The target was the bacterial PTS sugar transporter subunit IIB.

Target sequence: MKIVAVCGMGIGTSVLLKMNAEKVLNQLGIEADVEAADIGVARGAAQSANIVLTSDELAGELGDVPAKVIIINNFFDLGEITAKISDAVQ

Starting minibinder sequence: SRRVREAIRIFERAARTGDARRFLREINAFMDRNFPFAARPRTPSQRREVAAFRRNLAESLERAARDGTFADRIIDFREILLKIMRAAQ

Folding the sequences together gives this model.
């Protein structure tokens, strides 16, 4: 399973989202590859992904992609990320 | 580097004192000084995303201070920030 974590702030916040998603996946016992991508390459990376984790602000900029798009409101909130990833993989 | 050492001092003080409000003042000022996109986002979408990032960081740390997990969150956030700074080089 491939997950793409996307953010457009330019401070590497997609790395933040990737790291927290990896913590959640490990706690859930789910095997997945998480790639961090900035918005400029995210649509291409999303073509081969099962899931995209992104912000509400960026979801519209991604446009149509074949992956499930999960909007994370607070990238610091492991509880939110856990709930939304659990829902998406079930 | 000097920016990395400054950031480390901010996190170490927060871990030592447990003072979430001081940490937020210091880390926001640090971001404004060291990351121009944080001080002057280039698009409306970036501006909203930066605002949400700052708000969510503040809410997460204030919650951690209330429930006694602030030091743990500071350790986590230091590692994340250092990796973000390395990726931005």
């Amino acid at each position: 399973m491939k997950i793409v974590a996307v953010c457009g702030m330019g401070i590497g916040t997609s790395v933040l989202l990737k790291m927290n998603a990896e913590k959640v996946l490990n706690q859930l016992g789910i095997e997945a590859d998480v790639e961090a991508a900035d918005i400029g390459v995210a649509r291409g990376a999303a073509q081969s992904a099962n899931i995209v984790l992104t912000s509400d602000e960026l979801a519209g900029e991604l446009g149509d992609v074949p992956a499930k798009v999960i909007i994370i409101n607070n990238f610091f909130d492991l509880g939110e990320i856990t709930a939304k990833i659990s829902d998406a993989v079930q | 580097s000097r920016r990395v050492r400054e950031a480390i001092r901010i996190f170490e003080r927060a871990a030592r004192t447990g003072d979430a409000r001081r940490f937020l003042r210091e880390i926001n000022a640090f971001m404004d000084r060291n990351f121009p996109f944080a001080a002057r986002p280039r698009t409306p979408s970036q501006r909203r995303e930066v605002a949400a990032f700052r708000r969510n960081l503040a809410e997460s740390l204030e919650r951690a201070a209330r429930d006694g997990t602030f030091a743990d969150r500071i350790i986590d956030f230091r590692e994340i920030l250092l990796k973000i700074m390395r990726a931005a080089q």

Nothing was measured in the lab: every structure and outcome here is a computed prediction.

## Design 1: R48K

Binder R48, in helix 3, only grazed target E57. Replacing it with lysine was computed to be neutral. K48 rested against E57, while binder F37 lost contact with target G10. Keeping the positive charge probably explained the similar result. The starting design remained the current lead.

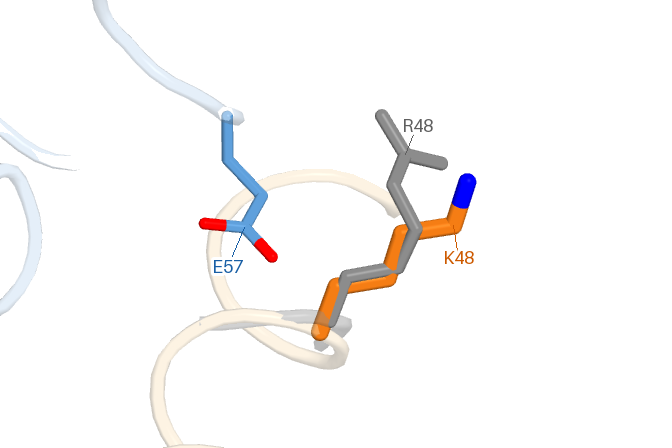
R48K is shown beside target E57, with the old side chain gray, the new one orange and the target's residues blue. Throughout, dashed lines are the polar contacts of just the one model drawn; the discussion ignores those that don't recur across predictions.

## Design 2: S60G

Binder S60, also in helix 3, lightly brushed target N74 and F76. The change to glycine was predicted to destabilize the complex and was dropped. No reliable bound arrangement emerged. With so little contact to lose, the cost may have come from glycine's tendency to loosen a helix.

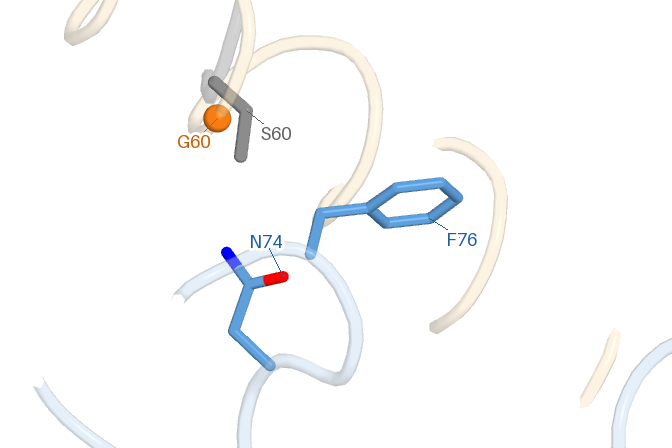
S60G is shown with target N74 and F76.

## Design 3: N56D/D76N/I84L

Binder N56, in helix 3, hydrogen-bonded to the backbone of target N73 and lay against N74. In helix 4, binder D76 grazed target K23, and binder I84 covered target G12. The combination was computed to be unfavorable and was set aside. The binder's placement became uncertain. Aspartate cannot donate a hydrogen bond as asparagine does, a possible cause, although the changes were not separated.

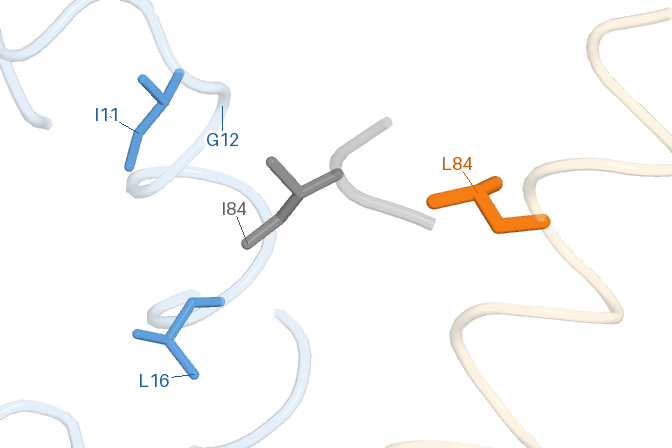
I84L is laid onto the earlier design's pose, near target I11, G12 and L16.

## Design 4: V50R/N56L/F77I

Binder V50 in helix 3 touched target M9, binder N56 held the backbone of target N73, and binder F77 in helix 4 met target F76. Together, these changes were predicted to diminish binding, so the current lead stood. The model could not place the binder with confidence. A charge beside methionine, a lost hydrogen bond or a missing aromatic ring could each have contributed.

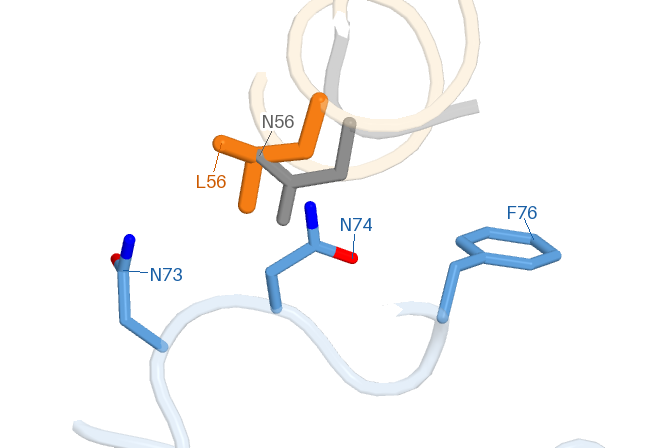
N56L is overlaid on the earlier design's pose, with target N73, N74 and F76.

## Design 5: E49L/N56T/I80A

Binder E49, in helix 3, lay along target loop residues G8 and M9 and the adjoining C7, hydrogen-bonding to the G8 backbone. Binder N56 engaged target N73 and N74, while binder I80 in helix 4 sat against target L16 and M19. This set was predicted to destabilize the complex and was not kept. No dependable structure resulted. Plausibly, backbone hydrogen bonds suffered, or alanine left the hydrophobic patch poorly covered.

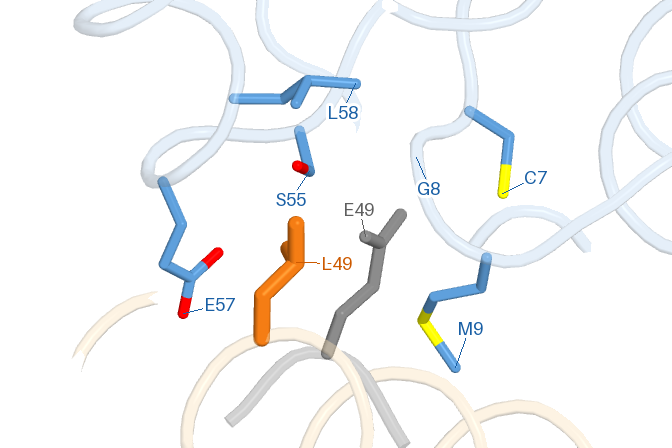
E49L is shown among target C7, G8, M9, S55, E57 and L58.

## Design 6: E49L/N56S/L57R

Binder E49 and N56 both bonded to the target's backbone, and binder L57 in helix 3 leaned on target F76. Changing all three was computed to be unfavorable, leaving the current lead in place. The new contacts could not be trusted. Leucine cannot form a side-chain hydrogen bond, serine may have been too short, and arginine may have disturbed the packing around F76.

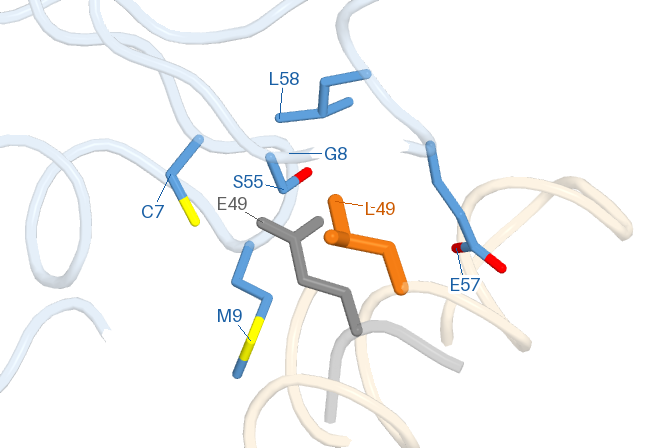
E49L appears with target C7, G8 and M9, along with S55, E57 and L58.

## Design 7: F37V/V50W/F77S

Binder F37 reached from a loop onto target M9, G10 and I11. Binder V50 also touched M9, and binder F77 contacted target F76. The three changes were predicted to diminish binding and were discarded. With no convincing bound structure, the cause stayed open: two aromatic contacts were removed, and tryptophan may have crowded M9.

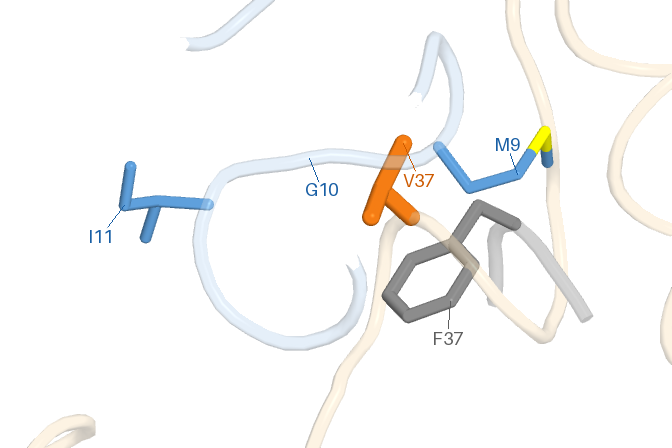
F37V is shown beside target M9, G10 and I11.

## Design 8: F77S

Here only binder F77, which lay against target F76, was replaced. Serine alone was predicted to destabilize the complex, and the starting design stayed the current lead. The binder again lacked a reliable placement. A small polar residue probably could not replace the ring's packing, which may also have contributed to the result of design 7.

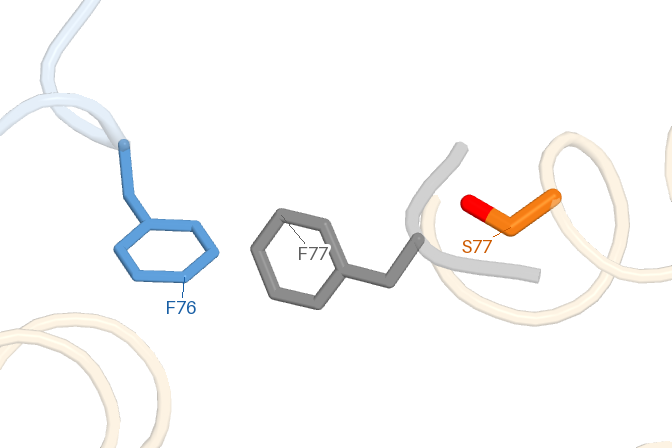
F77S is laid onto the earlier design's pose, next to target F76.

## Design 9: A38Y/S45R/A87R

Binder loop residue A38 had no consistent target contact. Binder S45 in helix 3 hydrogen-bonded to target E61, and binder A87 in helix 4 skimmed target V15. The combination was predicted to boost binding greatly and became the current lead.

R45 formed a salt bridge with E61 and a hydrogen bond to the backbone of target G8. R87 settled against V15, while Y38 found no steady partner. Elsewhere, binder R48 and R63 gained salt bridges with target E57 and D77, respectively. Binder S60 closed onto target F76, and binder I84 left target G12. Better pairing with the target's acidic residues was a likely reason, but no single change could be credited.

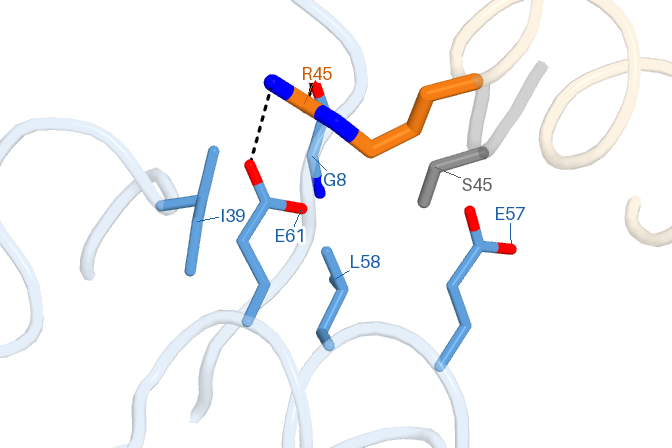
S45R is shown with target G8, I39, E57, L58 and E61.

## Design 10: R45N/L57W/E79W

In the current lead, binder R45 engaged target E61 and G8, and binder L57 touched target F76. Binder E79, in helix 4, lay on target M19 and formed a salt bridge with K23. These changes were computed to be strongly unfavorable and were dropped. No trustworthy complex was obtained. Losing two salt bridges, or forcing a bulky tryptophan against F76, could have been responsible.

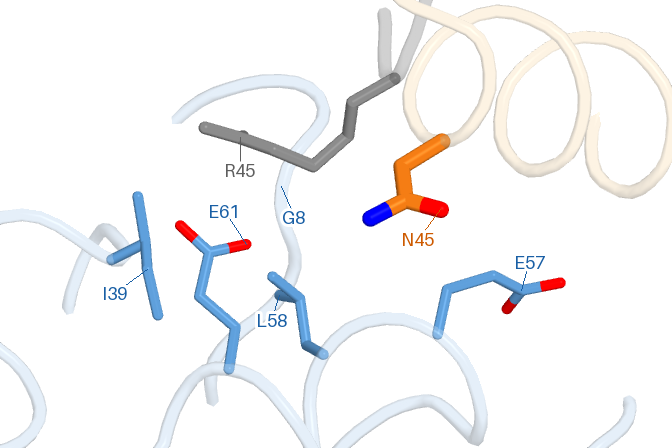
R45N appears among target G8, I39, E57, L58 and E61.

## Design 11: E49W

Binder E49 now lay against target G8 and M9 and hydrogen-bonded to the backbone of both. Tryptophan was predicted to diminish binding, so glutamate stayed. W49 contacted target C7, M9 and T13 without those bonds, and binder Q46 reached M9. Binder F53, S60 and I84 lost contact with target T13, F76 and I11, respectively. Added bulk apparently could not compensate for the lost backbone bonds and disturbed packing.

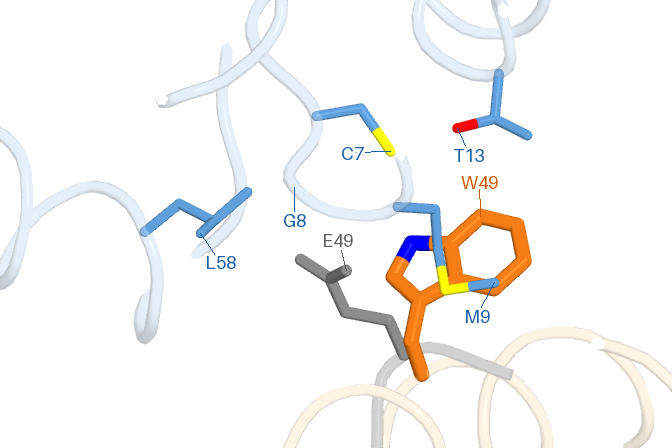
E49W is shown with target C7, G8, M9, T13 and L58.

## Design 12: N56I

Binder N56 hydrogen-bonded to the backbone of target N73 and nestled against N74 and F76. This single change was predicted to destabilize the complex severely and was not kept. The bound arrangement became uncertain. Isoleucine cannot supply that side-chain bond. The earlier combinations containing aspartate, leucine, threonine or serine here were also consistent with a need for asparagine's amide and reach.

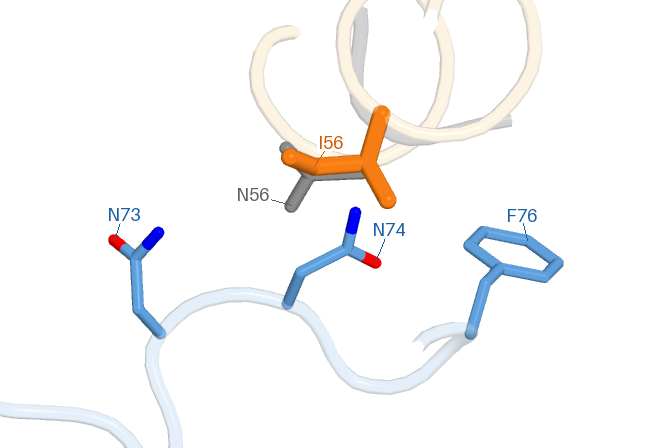
N56I is overlaid on the earlier design's pose, beside target N73, N74 and F76.

## Design 13: K83E

Binder K83, in helix 4, rested on target V15 and M19. Reversing its charge was computed to be favorable, and this design became the current lead. E83 kept both contacts. Binder Y38 and F53 picked up target I11, and binder I84 regained target G12, while binder E49 lost its hold on target M9 and binder E79 came off M19. No new salt bridge explained the gain, but a negative charge may have better suited the target helix carrying K18 and K23.

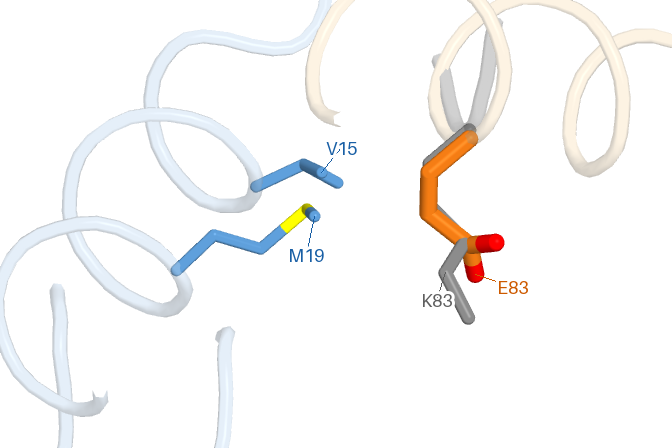
K83E is shown against target V15 and M19.

## Design 14: D76N

Binder D76 lay against target K23. Its replacement by asparagine was predicted to leave binding essentially unchanged and was not carried forward. N76 kept that contact and added a hydrogen bond to target N20, while binder R73 settled on target L78. The new bond may have offset a lost attraction to K23. This hinted that the other changes caused the loss in design 3, although the background differed.

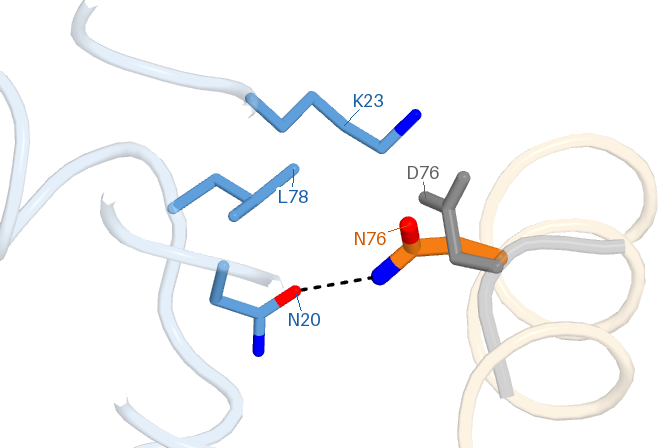
D76N appears with target N20, K23 and L78.

## Design 15: R73F

Binder R73, in helix 4, made only glancing contact with target L78. Phenylalanine was predicted to stabilize the complex, making this design the current lead. F73 lay against target F76, and binder S60 gained a hydrogen bond to target N74. The added ring probably helped binder L57 and F77 enclose the target's phenylalanine.

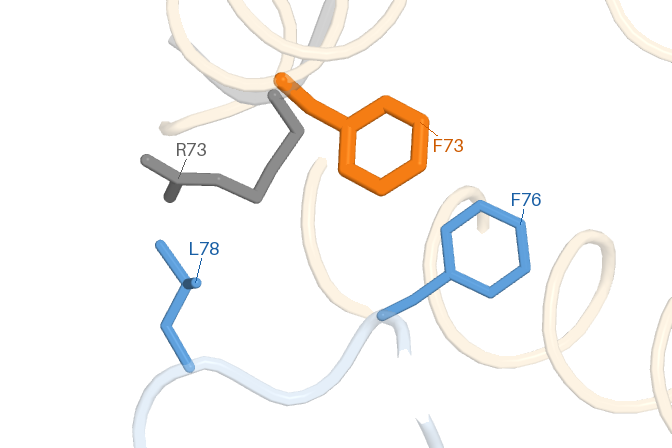
R73F is shown with target F76 and L78.

## Design 16: Y38M/R45W/R63Y

Binder Y38 touched target I11, while binder R45 and R63, both in helix 3, formed salt bridges with target E61 and D77. The set was computed to be unfavorable and was discarded. M38 still touched I11, W45 leaned on target L58, and Y63 had no lasting partner. Binder S60 also lost target F76. The two missing salt bridges were the likeliest cause, though neither was tested alone.

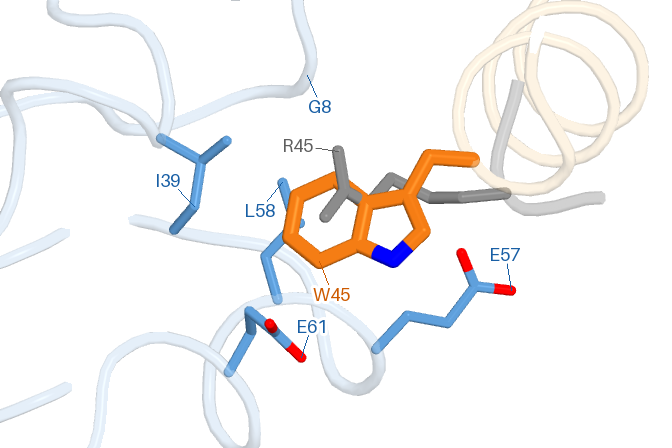
R45W is shown among target G8, I39, E57, L58 and E61.

## Design 17: L57M

Binder L57 sat against target F76. Methionine made no appreciable difference to predicted binding, so leucine was retained. M57 made the same contact, suggesting that either medium-sized hydrophobic side chain could fill this space.

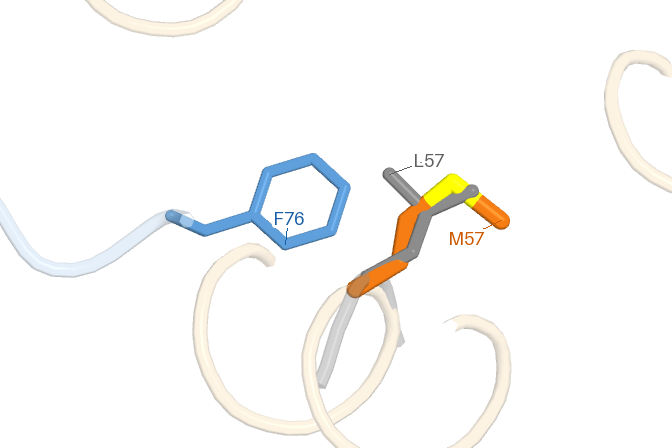
L57M is shown beside target F76.

## The best design and what the predictions favored

Design 15 was the best overall. It carried A38Y/S45R/R73F/K83E/A87R, which together were predicted to boost binding greatly over the start.

Final sequence: SRRVREAIRIFERAARTGDARRFLREINAFMDRNFPFYARPRTPRQRREVAAFRRNLAESLERAARDGTFADFIIDFREILLEIMRRAQ

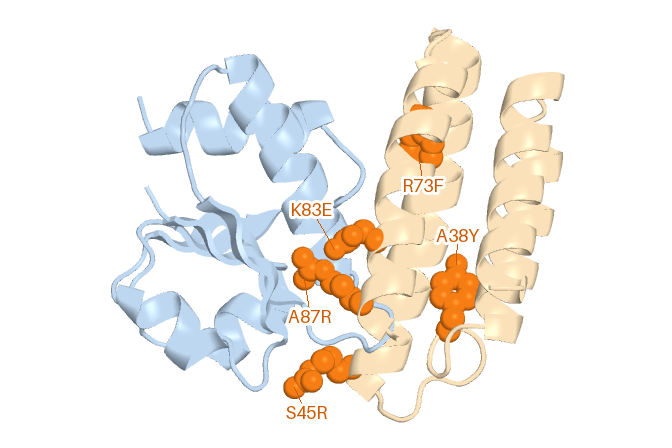
The whole final complex is shown with the target pale blue, the binder pale orange and the side chains that differ from the start as orange spheres.

The predictions favored hydrophobic cover over three parts of the target. Binder F53, L57, F73 and F77 surrounded target F76, with methionine tolerated at position 57. Binder F35, F37, Y38, V50 and F53 covered the target loop from M9 to I11, and binder I80 and I84 lay along the helix bearing target V15, L16 and M19. Binder F35 and F53 were never varied, so their roles rested on modelled contacts alone.

Polar side chains were favored where the target offered backbone or charge. Binder N56 bonded to the backbone of target N73, and binder E49 to that of target G8 and M9. Binder R45, R48 and R63 paired with target E61, E57 and D77, respectively, and lysine served about as well at position 48. Facing the target's lysine-bearing helix, binder E79 paired with target K23, and glutamate was preferred to lysine at binder position 83.

The predictions argued against hydrophobic replacements for binder N56 or E49, glycine at position 60, a small polar residue at position 77, and combinations that gave up the salt bridges.